Engineer: The surface this antibody Fv covers on elongation factor P from Alphaproteobacteria is mostly loops, with some strand and a little helix. Numbering is sequential along each chain, heavy (HC) and light (LC) included.

Target: MPQAGRLDTLPIGTYQCTLPGDASGPAWHRVPDADFTILNASSYEAKGSSGVYLLRGDLVTFTRGPLKGTTLERTGRIMLRERADDGTLGEMRCVRAGQAD

Starting Fv: VH: DVQLQESGPSLVKPSQTLSLTCSVTGDSVTSHGWSWIRKFPGNRLEYMGYVSVDGDAKYNPSLKSRISITRDTSKNQYYLDLNSVTTEDTATYYCANLARYYWGQGTLVTVSA VL: DIVLTQSPATLSVTPGNSVSLSCRASQSVLVYLHWYQQKSHESPRLLIKYVKFRASGIPSRFRGRGRGTRFRLSINSVETEDFGMYFCQQNLSSPITFGGGTKLEIK

Computed backbone of the complex, before any changes:
């Protein structure tokens, strides 16, 4: 559960986003348009453009740039889940795959 | 399995308050935000608002101050109150959560004198 | 509000033929564009989530695609059970909005 007021940073690297698959196909489907790379304590890159993120408690908010308007919840050190405006966790998961160059 | 069931009157007179209940089974009403959506004659869908996982409500500005969405965690239900209805509020009303794709069956409410 | 404009309003098709339905957003909705089917007297049924990913149990004849503010739902070889209403929906920006719908009917 996110804790309000505590600022933190995400591990630097590329986060690859997926949706669950079905029984007749791949276990997961990639959603490359939702991918992003954390560059430092406050900035990210997606779709060739940069922006600003904020991590407060477990809540990741994209405040500027190509992913502005989306919110994720940190559910593990390198795992984030989509979070809807009403607080419901969605199906999409984003996992840090490795270090950004 | 999560199931949503709308209940309430099927006929409401103009100027009265339309009140509906959504009963949630198979999950806790506190595990998700929960929404009300209506479909007008002519098939236009309108998102009305939600009560969040934290119990706060947020409403579509198009409904101004006429709407209230609340919940009762002990009954595992949430509610719609729509004040001062007119014939233009005649619609099929659905309880739903669009982040997890839960929908109720819908209940037709007719506003008529 | 993000306005979703669907066209055409009505599409008449002989079963076995293929169709394409359009949804245009007034501003970018990123990946947050979804398609629903609604048959008479039923609740909306999720077909496609996040532009192109079929929901569980949806036949492969349903395919979604889109770029920028323009999205399309294709139904290859329409079957009789496919007739009904189709809506696009966005959930990037509050309030959540739906398109005006396309009625798919038998020719």
């Amino acid at each position: 559960m996110p804790q309000a007021g505590r600022l933190d940073t995400l591990p630097i690297g590329t986060y690859q986003c997926t949706l669950p698959g079905d029984a007749s196909g791949p276990a997961w489907h990639r959603v490359p348009d939702a991918d992003f790379t954390i560059l430092n304590a406050s900035s990210y890159e997606a779709k060739g453009s940069s922006g600003v993120y904020l991590l407060r408690g477990d809540l990741v908010t994209f405040t500027r740039g190509p992913l502005k308007g989306t919110t994720l919840e940190r559910t593990g050190r390198i795992m984030l889940r989509e979070r809807a405006d009403d607080g419901t966790l969605g199906e999409m998961r984003c996992v840090r795959a490795g270090q950004a160059d | 399995d999560v199931q949503l069931q709308e209940s309430g009157p099927s006929l409401v007179k103009p100027s009265q308050t339309l009140s509906l209940t959504c009963s949630v089974t198979g999950d806790s009403v506190t595990s998700h935000g929960w929404s009300w959506i209506r479909k007008f004659p002519g098939n236009r869908l309108e998102y009305m608002g939600y009560v969040s996982v934290d119990g706060d409500a947020k409403y579509n500005p198009s409904l101004k101050s006429r709407i209230s969405i609340t919940r009762d965690t002990s009954k595992n239900q949430y509610y719609l109150d729509l004040n001062s209805v007119t014939t233009e509020d005649t619609a099929t009303y659905y309880c739903a959560n669009l982040a997890r794709y839960y929908w109720g069956q819908g209940t037709l409410v007719t506003v008529s004198a | 509000d993000i306005v979703l404009t669907q066209s055409p309003a009505t599409l008449s098709v002989t079963p076995g033929n293929s169709v394409s339905l359009s949804c245009r957003a007034s501003q970018s909705v990123l990946v947050y564009l979804h398609w629903y089917q609604q048959k008479s007297h039923e609740s909306p049924r999720l077909l496609i989530k996040y532009v192109k990913f079929r929901a569980s149990g949806i036949p492969s004849r349903f395919r979604g695609r889109g770029r920028g503010t323009r999205f399309r739902l294709s139904i290859n070889s329409v079957e009789t059970e496919d007739f009904g209403m189709y809506f696009c929906q966005q959930n990037l920006s509050s309030p959540i909005t739906f398109g005006g719908g396309t009625k798919l009917e038998i020719k």

Analyst: The HC meets the target loop from Asp85 to Thr88, while the LC reaches target Glu82, Glu91 and a patch formed by Leu19, His29 and Val31. All structures and outcomes here are model predictions, untested by experiment.

Engineer: Do HC Y50M and R100L with LC V31I and L92Y compromise binding relative to the starting parent?

Analyst: Yes, severely, by prediction. In the parent, HC Tyr50 hydrogen-bonds to the backbone of target Asp85, which methionine's side chain is unlikely to do. HC Arg100 touches target Thr88, LC Val31 target Val31 and Asp33, and LC Leu92 target Gly69. The variant has no reliable pose, and blame cannot be assigned.

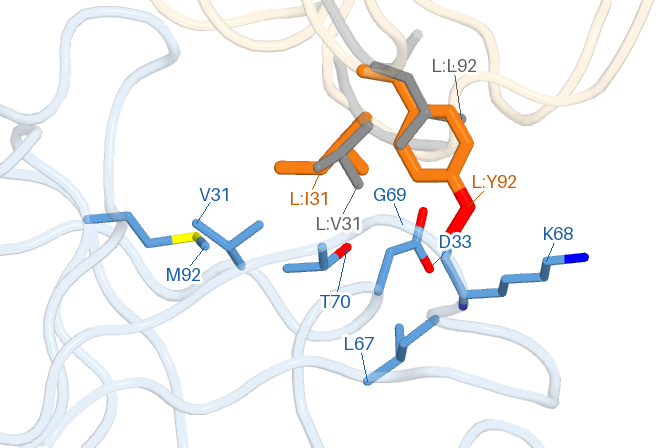
LC L92Y and V31I near target Val31, Asp33 and Gly69, with old side chains gray, new ones orange and target residues blue. Throughout, dashed lines are the polar contacts of just the one model drawn; the text counts only contacts that most of the models share.

Engineer: Would HC Y50L and V53E with LC V31I be a gain or a loss?

Analyst: A large predicted loss, with no dependable placement. HC Val53 pairs backbone to backbone with target Asp86, so glutamate there may be repelled, though losing HC Tyr50 could matter as much.

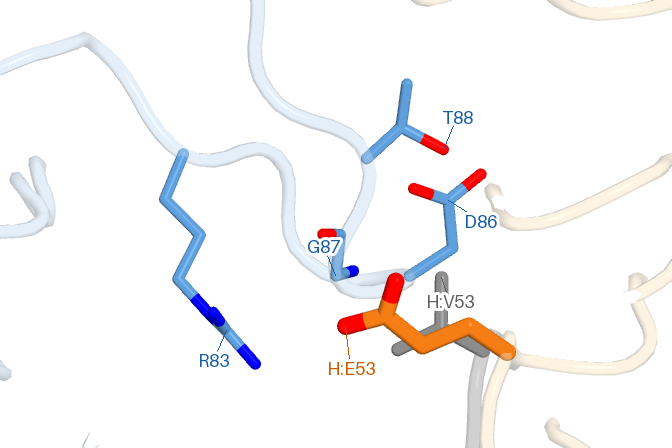
HC V53E laid onto the parent's pose, near target Asp86 and Gly87.

Engineer: Estimate whether HC R100D improves, impairs or maintains binding.

Analyst: It likely impairs it greatly. This CDR-H3 arginine lies near target Arg81, so reversing its charge looks attractive, yet the pose becomes uncertain. Perhaps short aspartate cannot replace its packing against target Thr88.

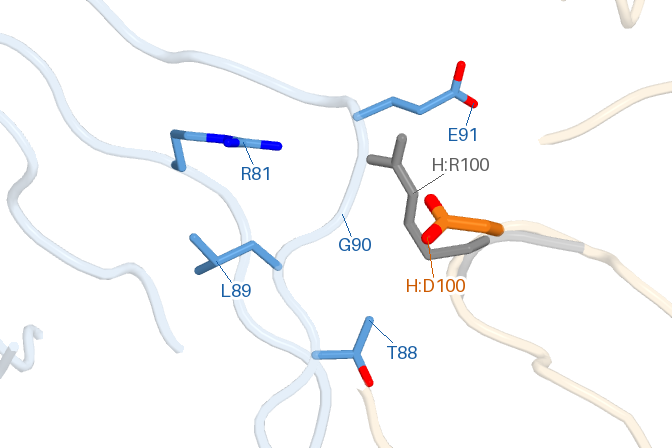
HC R100D laid onto the parent's pose, near target Arg81 and Thr88.

Engineer: Were the binder to carry HC N97L and R100Q with LC S94V, how would it fare?

Analyst: Likely far worse than the parent, with no settled pose. HC Asn97 hydrogen-bonds to target Asp86 and Thr88, and LC Ser94 to target Asp85. Nonpolar side chains cannot make those bonds, which may contribute.

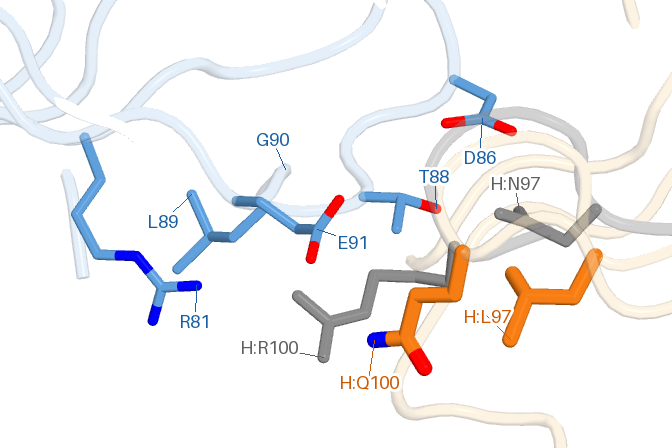
HC R100Q and N97L laid onto the parent's pose, near target Arg81, Asp86 and Thr88.

Engineer: Does HC Y101W compromise binding?

Analyst: No, it's a predicted improvement and becomes the parent. The CDR-H3 tyrosine only grazes target Glu91, whereas tryptophan hydrogen-bonds to it, plausibly through its ring NH.

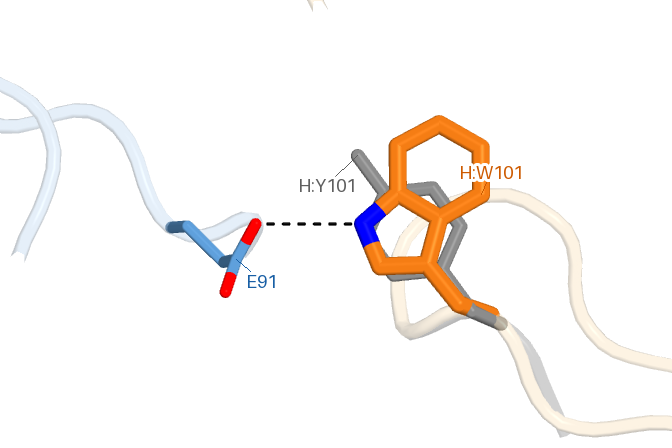
HC Y101W beside target Glu91.

Engineer: Would LC F53Y be a gain or a loss?

Analyst: A large computed loss. Either ring, in CDR-L2, rests against target Leu19, His29 and Val31, and tyrosine even adds a hydrogen bond to the backbone of target Arg30. The contacts don't explain this result.

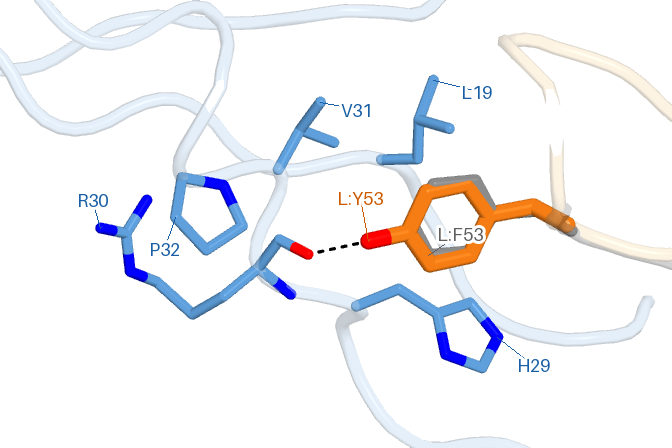
LC F53Y among target Leu19, His29, Arg30 and Val31.

Engineer: Estimate the effect of HC A99Q with LC K49L and S56Y.

Analyst: They likely impair binding badly, leaving no trustworthy pose. LC Lys49, in the framework, gives up its salt bridge to target Glu91, and glutamine may crowd target Thr88 where HC Ala99 fits. LC Ser56 has no stable contact to lose.

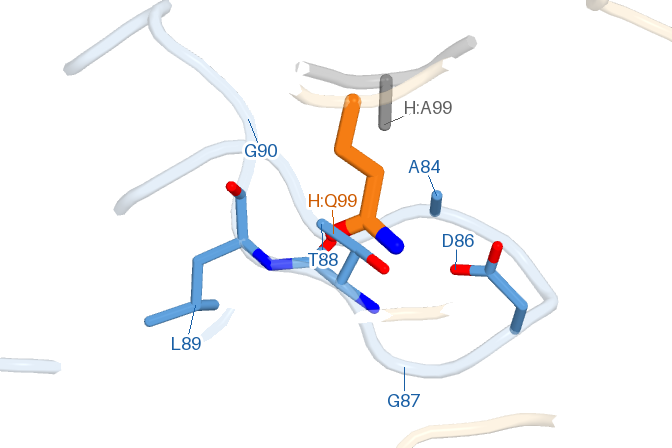
HC A99Q laid onto the parent's pose, near target Thr88.

Engineer: Were the binder to carry LC L92N, how would it fare?

Analyst: Likely far worse than the parent. This CDR-L3 leucine merely brushes target Lys68, Gly69 and Thr70, and the variant cannot be placed reliably. Such light contacts hardly account for the drop.

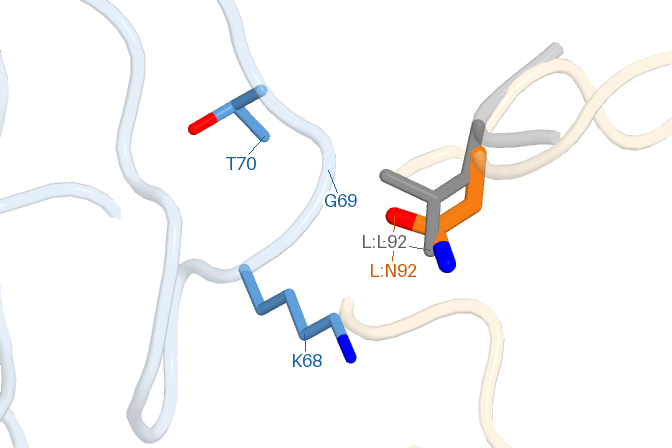
LC L92N laid onto the parent's pose, near target Lys68, Gly69 and Thr70.

Engineer: Does HC N97S compromise binding?

Analyst: Yes, it is expected to. Asparagine's hydrogen bonds to target Asp86 and Thr88 vanish, and serine makes no lasting contact. It is polar too, but probably too short.

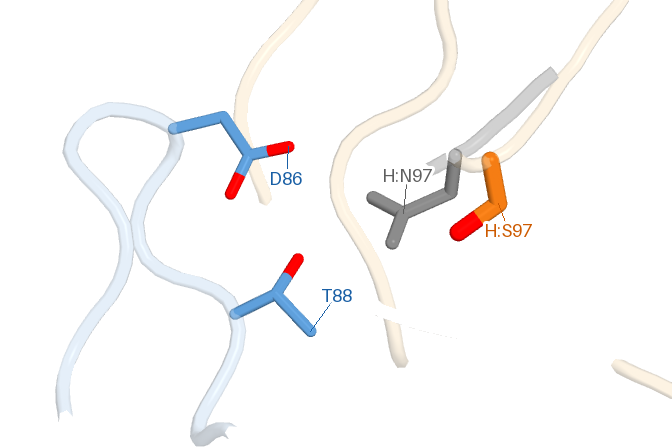
HC N97S beside target Asp86 and Thr88.

Engineer: Would HC H32K and V53I with LC V51I be a gain or a loss?

Analyst: A predicted gain, and all three substitutions join the parent. HC Lys32 rests on target Thr88 like the histidine, HC Ile53 keeps the backbone bond to target Asp86 and the packing on Gly87, and LC position 51 still lacks steady contact. Nothing there reveals the cause.

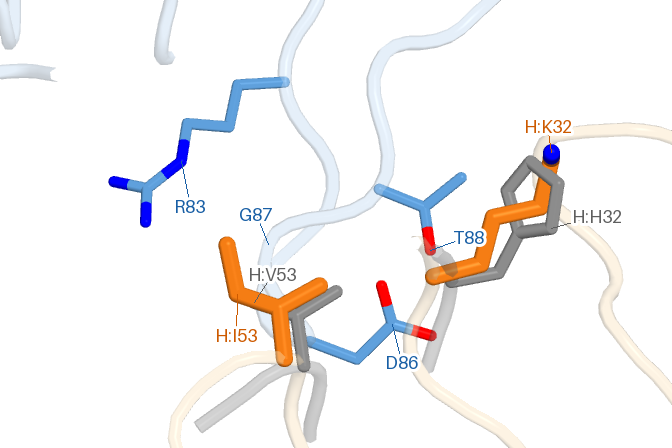
HC V53I and H32K near target Asp86, Gly87 and Thr88.

Engineer: Estimate whether HC W101Y with LC F53Y and I96P improves, impairs or maintains binding.

Analyst: It likely impairs it sharply, and the pose is unresolved. In this parent, HC Trp101 leans on target Glu91, LC Phe53 covers the target's Leu19 patch, and LC Ile96 has no consistent contact. F53Y is a suspect, given its result alone, but this step cannot isolate it.

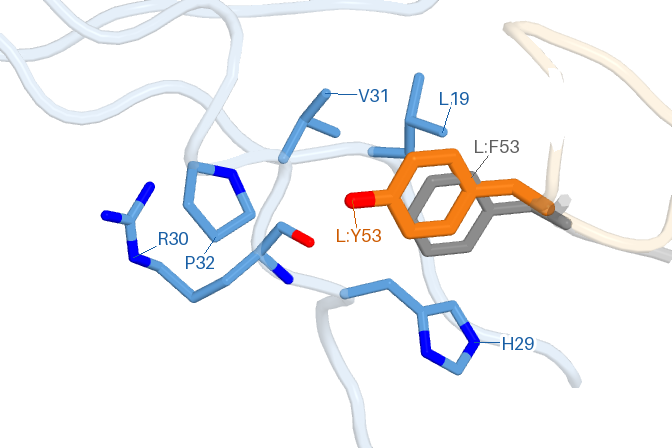
LC F53Y laid onto the parent's pose, near target Leu19, His29 and Val31.

Engineer: How would a binder carrying HC G33N and R100I with LC F53L and N91M fare?

Analyst: Likely far worse than the parent, with no credible pose. HC Gly33 bonds through its backbone to target Thr88, where a side chain might intrude. The step also replaces HC Arg100 against target Gly90, LC Phe53's flat ring, and LC Asn91 at the edge of target Glu82, so causes are mixed.

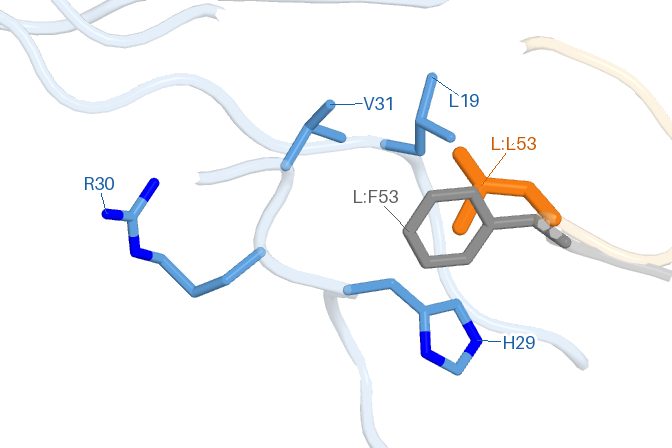
LC F53L laid onto the parent's pose, near target Leu19, His29 and Val31.

Engineer: Do HC G33Y and W101T with LC Y50N compromise binding?

Analyst: Yes, heavily in the model, which finds no firm placement. LC Tyr50 lies against target Leu19 and hydrogen-bonds to Glu82, perhaps beyond asparagine's reach. Bulk at HC Gly33, or losing HC Trp101's ring beside target Glu91, could also hurt.

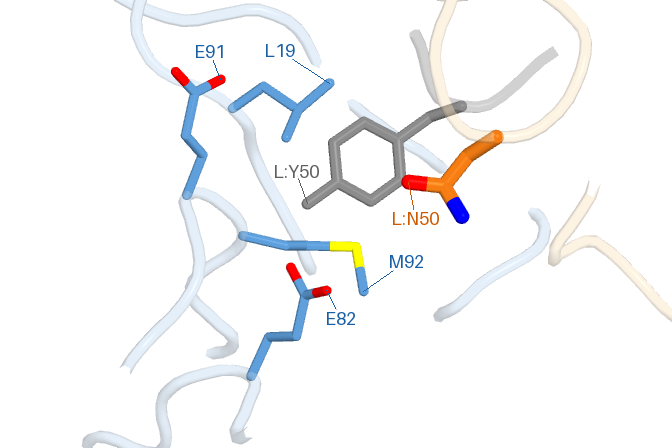
LC Y50N laid onto the parent's pose, near target Leu19 and Glu82.

Engineer: Would HC K32H and W101F with LC F53Y be a gain or a loss?

Analyst: Neither one, by prediction, so the parent stays. HC His32 and Phe101 keep the packing on target Thr88 and Glu91, respectively. LC Tyr53 again bonds to the backbone of target Arg30, while LC Leu92 loses its packing on target Gly69. The cost of F53Y seems to depend on the surrounding sequence.

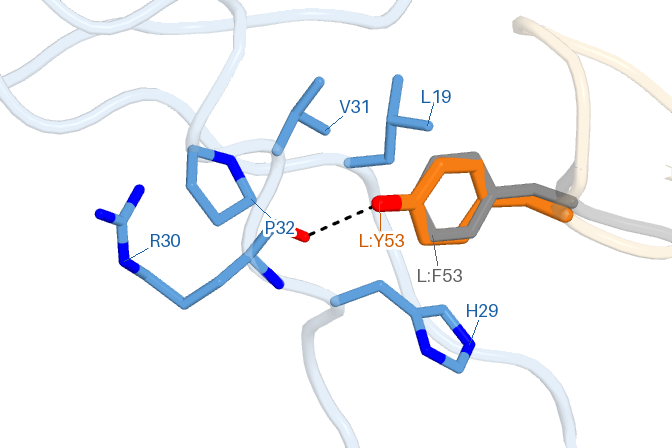
LC F53Y beside target Leu19, His29, Arg30 and Val31.

Engineer: Estimate the effect of HC W101Y with LC Y32F, R54P and I96P.

Analyst: They likely improve binding, and all are kept. HC Tyr101 now adds a hydrogen bond to its packing on target Glu91. LC Phe32 retains the tyrosine's contacts with target Thr70, Glu82 and Met92, and LC positions 54 and 96 have no steady contact before or after. Elsewhere, target Asp85 gains a hydrogen bond from HC Tyr50 and a salt bridge from HC Lys58, LC Tyr50 reaches target Met92, and HC Arg100 leaves target Gly90. The prolines may reshape the loops, but no substitution can be credited alone.

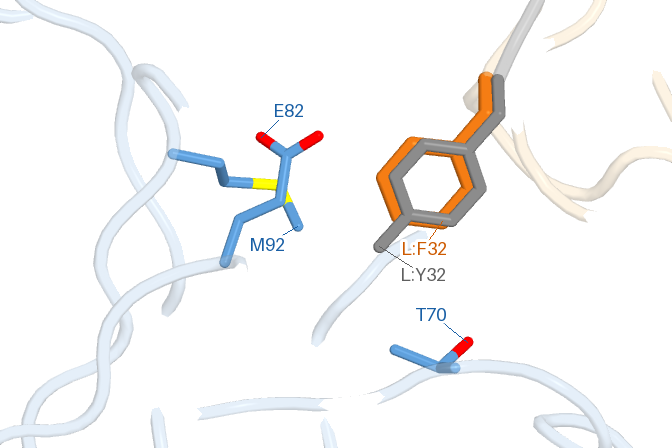
LC Y32F among target Thr70, Glu82 and Met92.

Engineer: Which design is best overall?

Analyst: That one, predicted to bind far better than the start. It carries HC H32K and V53I with LC Y32F, V51I, R54P and I96P, and HC position 101 is tyrosine again.

Final Fv: VH: DVQLQESGPSLVKPSQTLSLTCSVTGDSVTSKGWSWIRKFPGNRLEYMGYVSIDGDAKYNPSLKSRISITRDTSKNQYYLDLNSVTTEDTATYYCANLARYYWGQGTLVTVSA VL: DIVLTQSPATLSVTPGNSVSLSCRASQSVLVFLHWYQQKSHESPRLLIKYIKFPASGIPSRFRGRGRGTRFRLSINSVETEDFGMYFCQQNLSSPPTFGGGTKLEIK

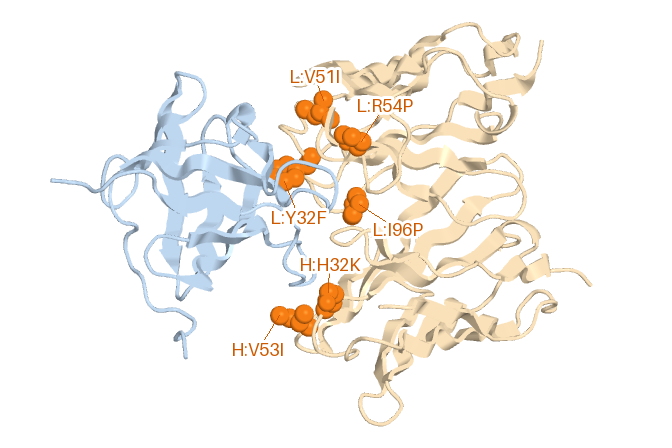
The final complex, with the target pale blue, the binder pale orange and side chains that differ from the start as orange spheres.

Engineer: What does this target want from a binder?

Analyst: The predictions favor hydrogen-bond donors and positive charges facing its acids: HC Tyr50, HC Lys58 and LC Ser94 at target Asp85, LC Tyr50 at target Glu82, and LC Lys49 plus an aromatic HC residue 101 at target Glu91. Along target Asp86 to Thr88, they favor backbone bonds from HC Gly33 and Ile53, small HC Ala99, and the reach of HC Asn97. Aromatic LC Phe32 and Phe53 cover target Met92 and the Leu19 patch.

They disfavor aspartate at HC 100, serine at HC 97, asparagine at LC 92 and, depending on context, tyrosine at LC 53. Enlarging HC Gly33 or stripping away polar partners also looks risky, though that evidence comes only from combined substitutions.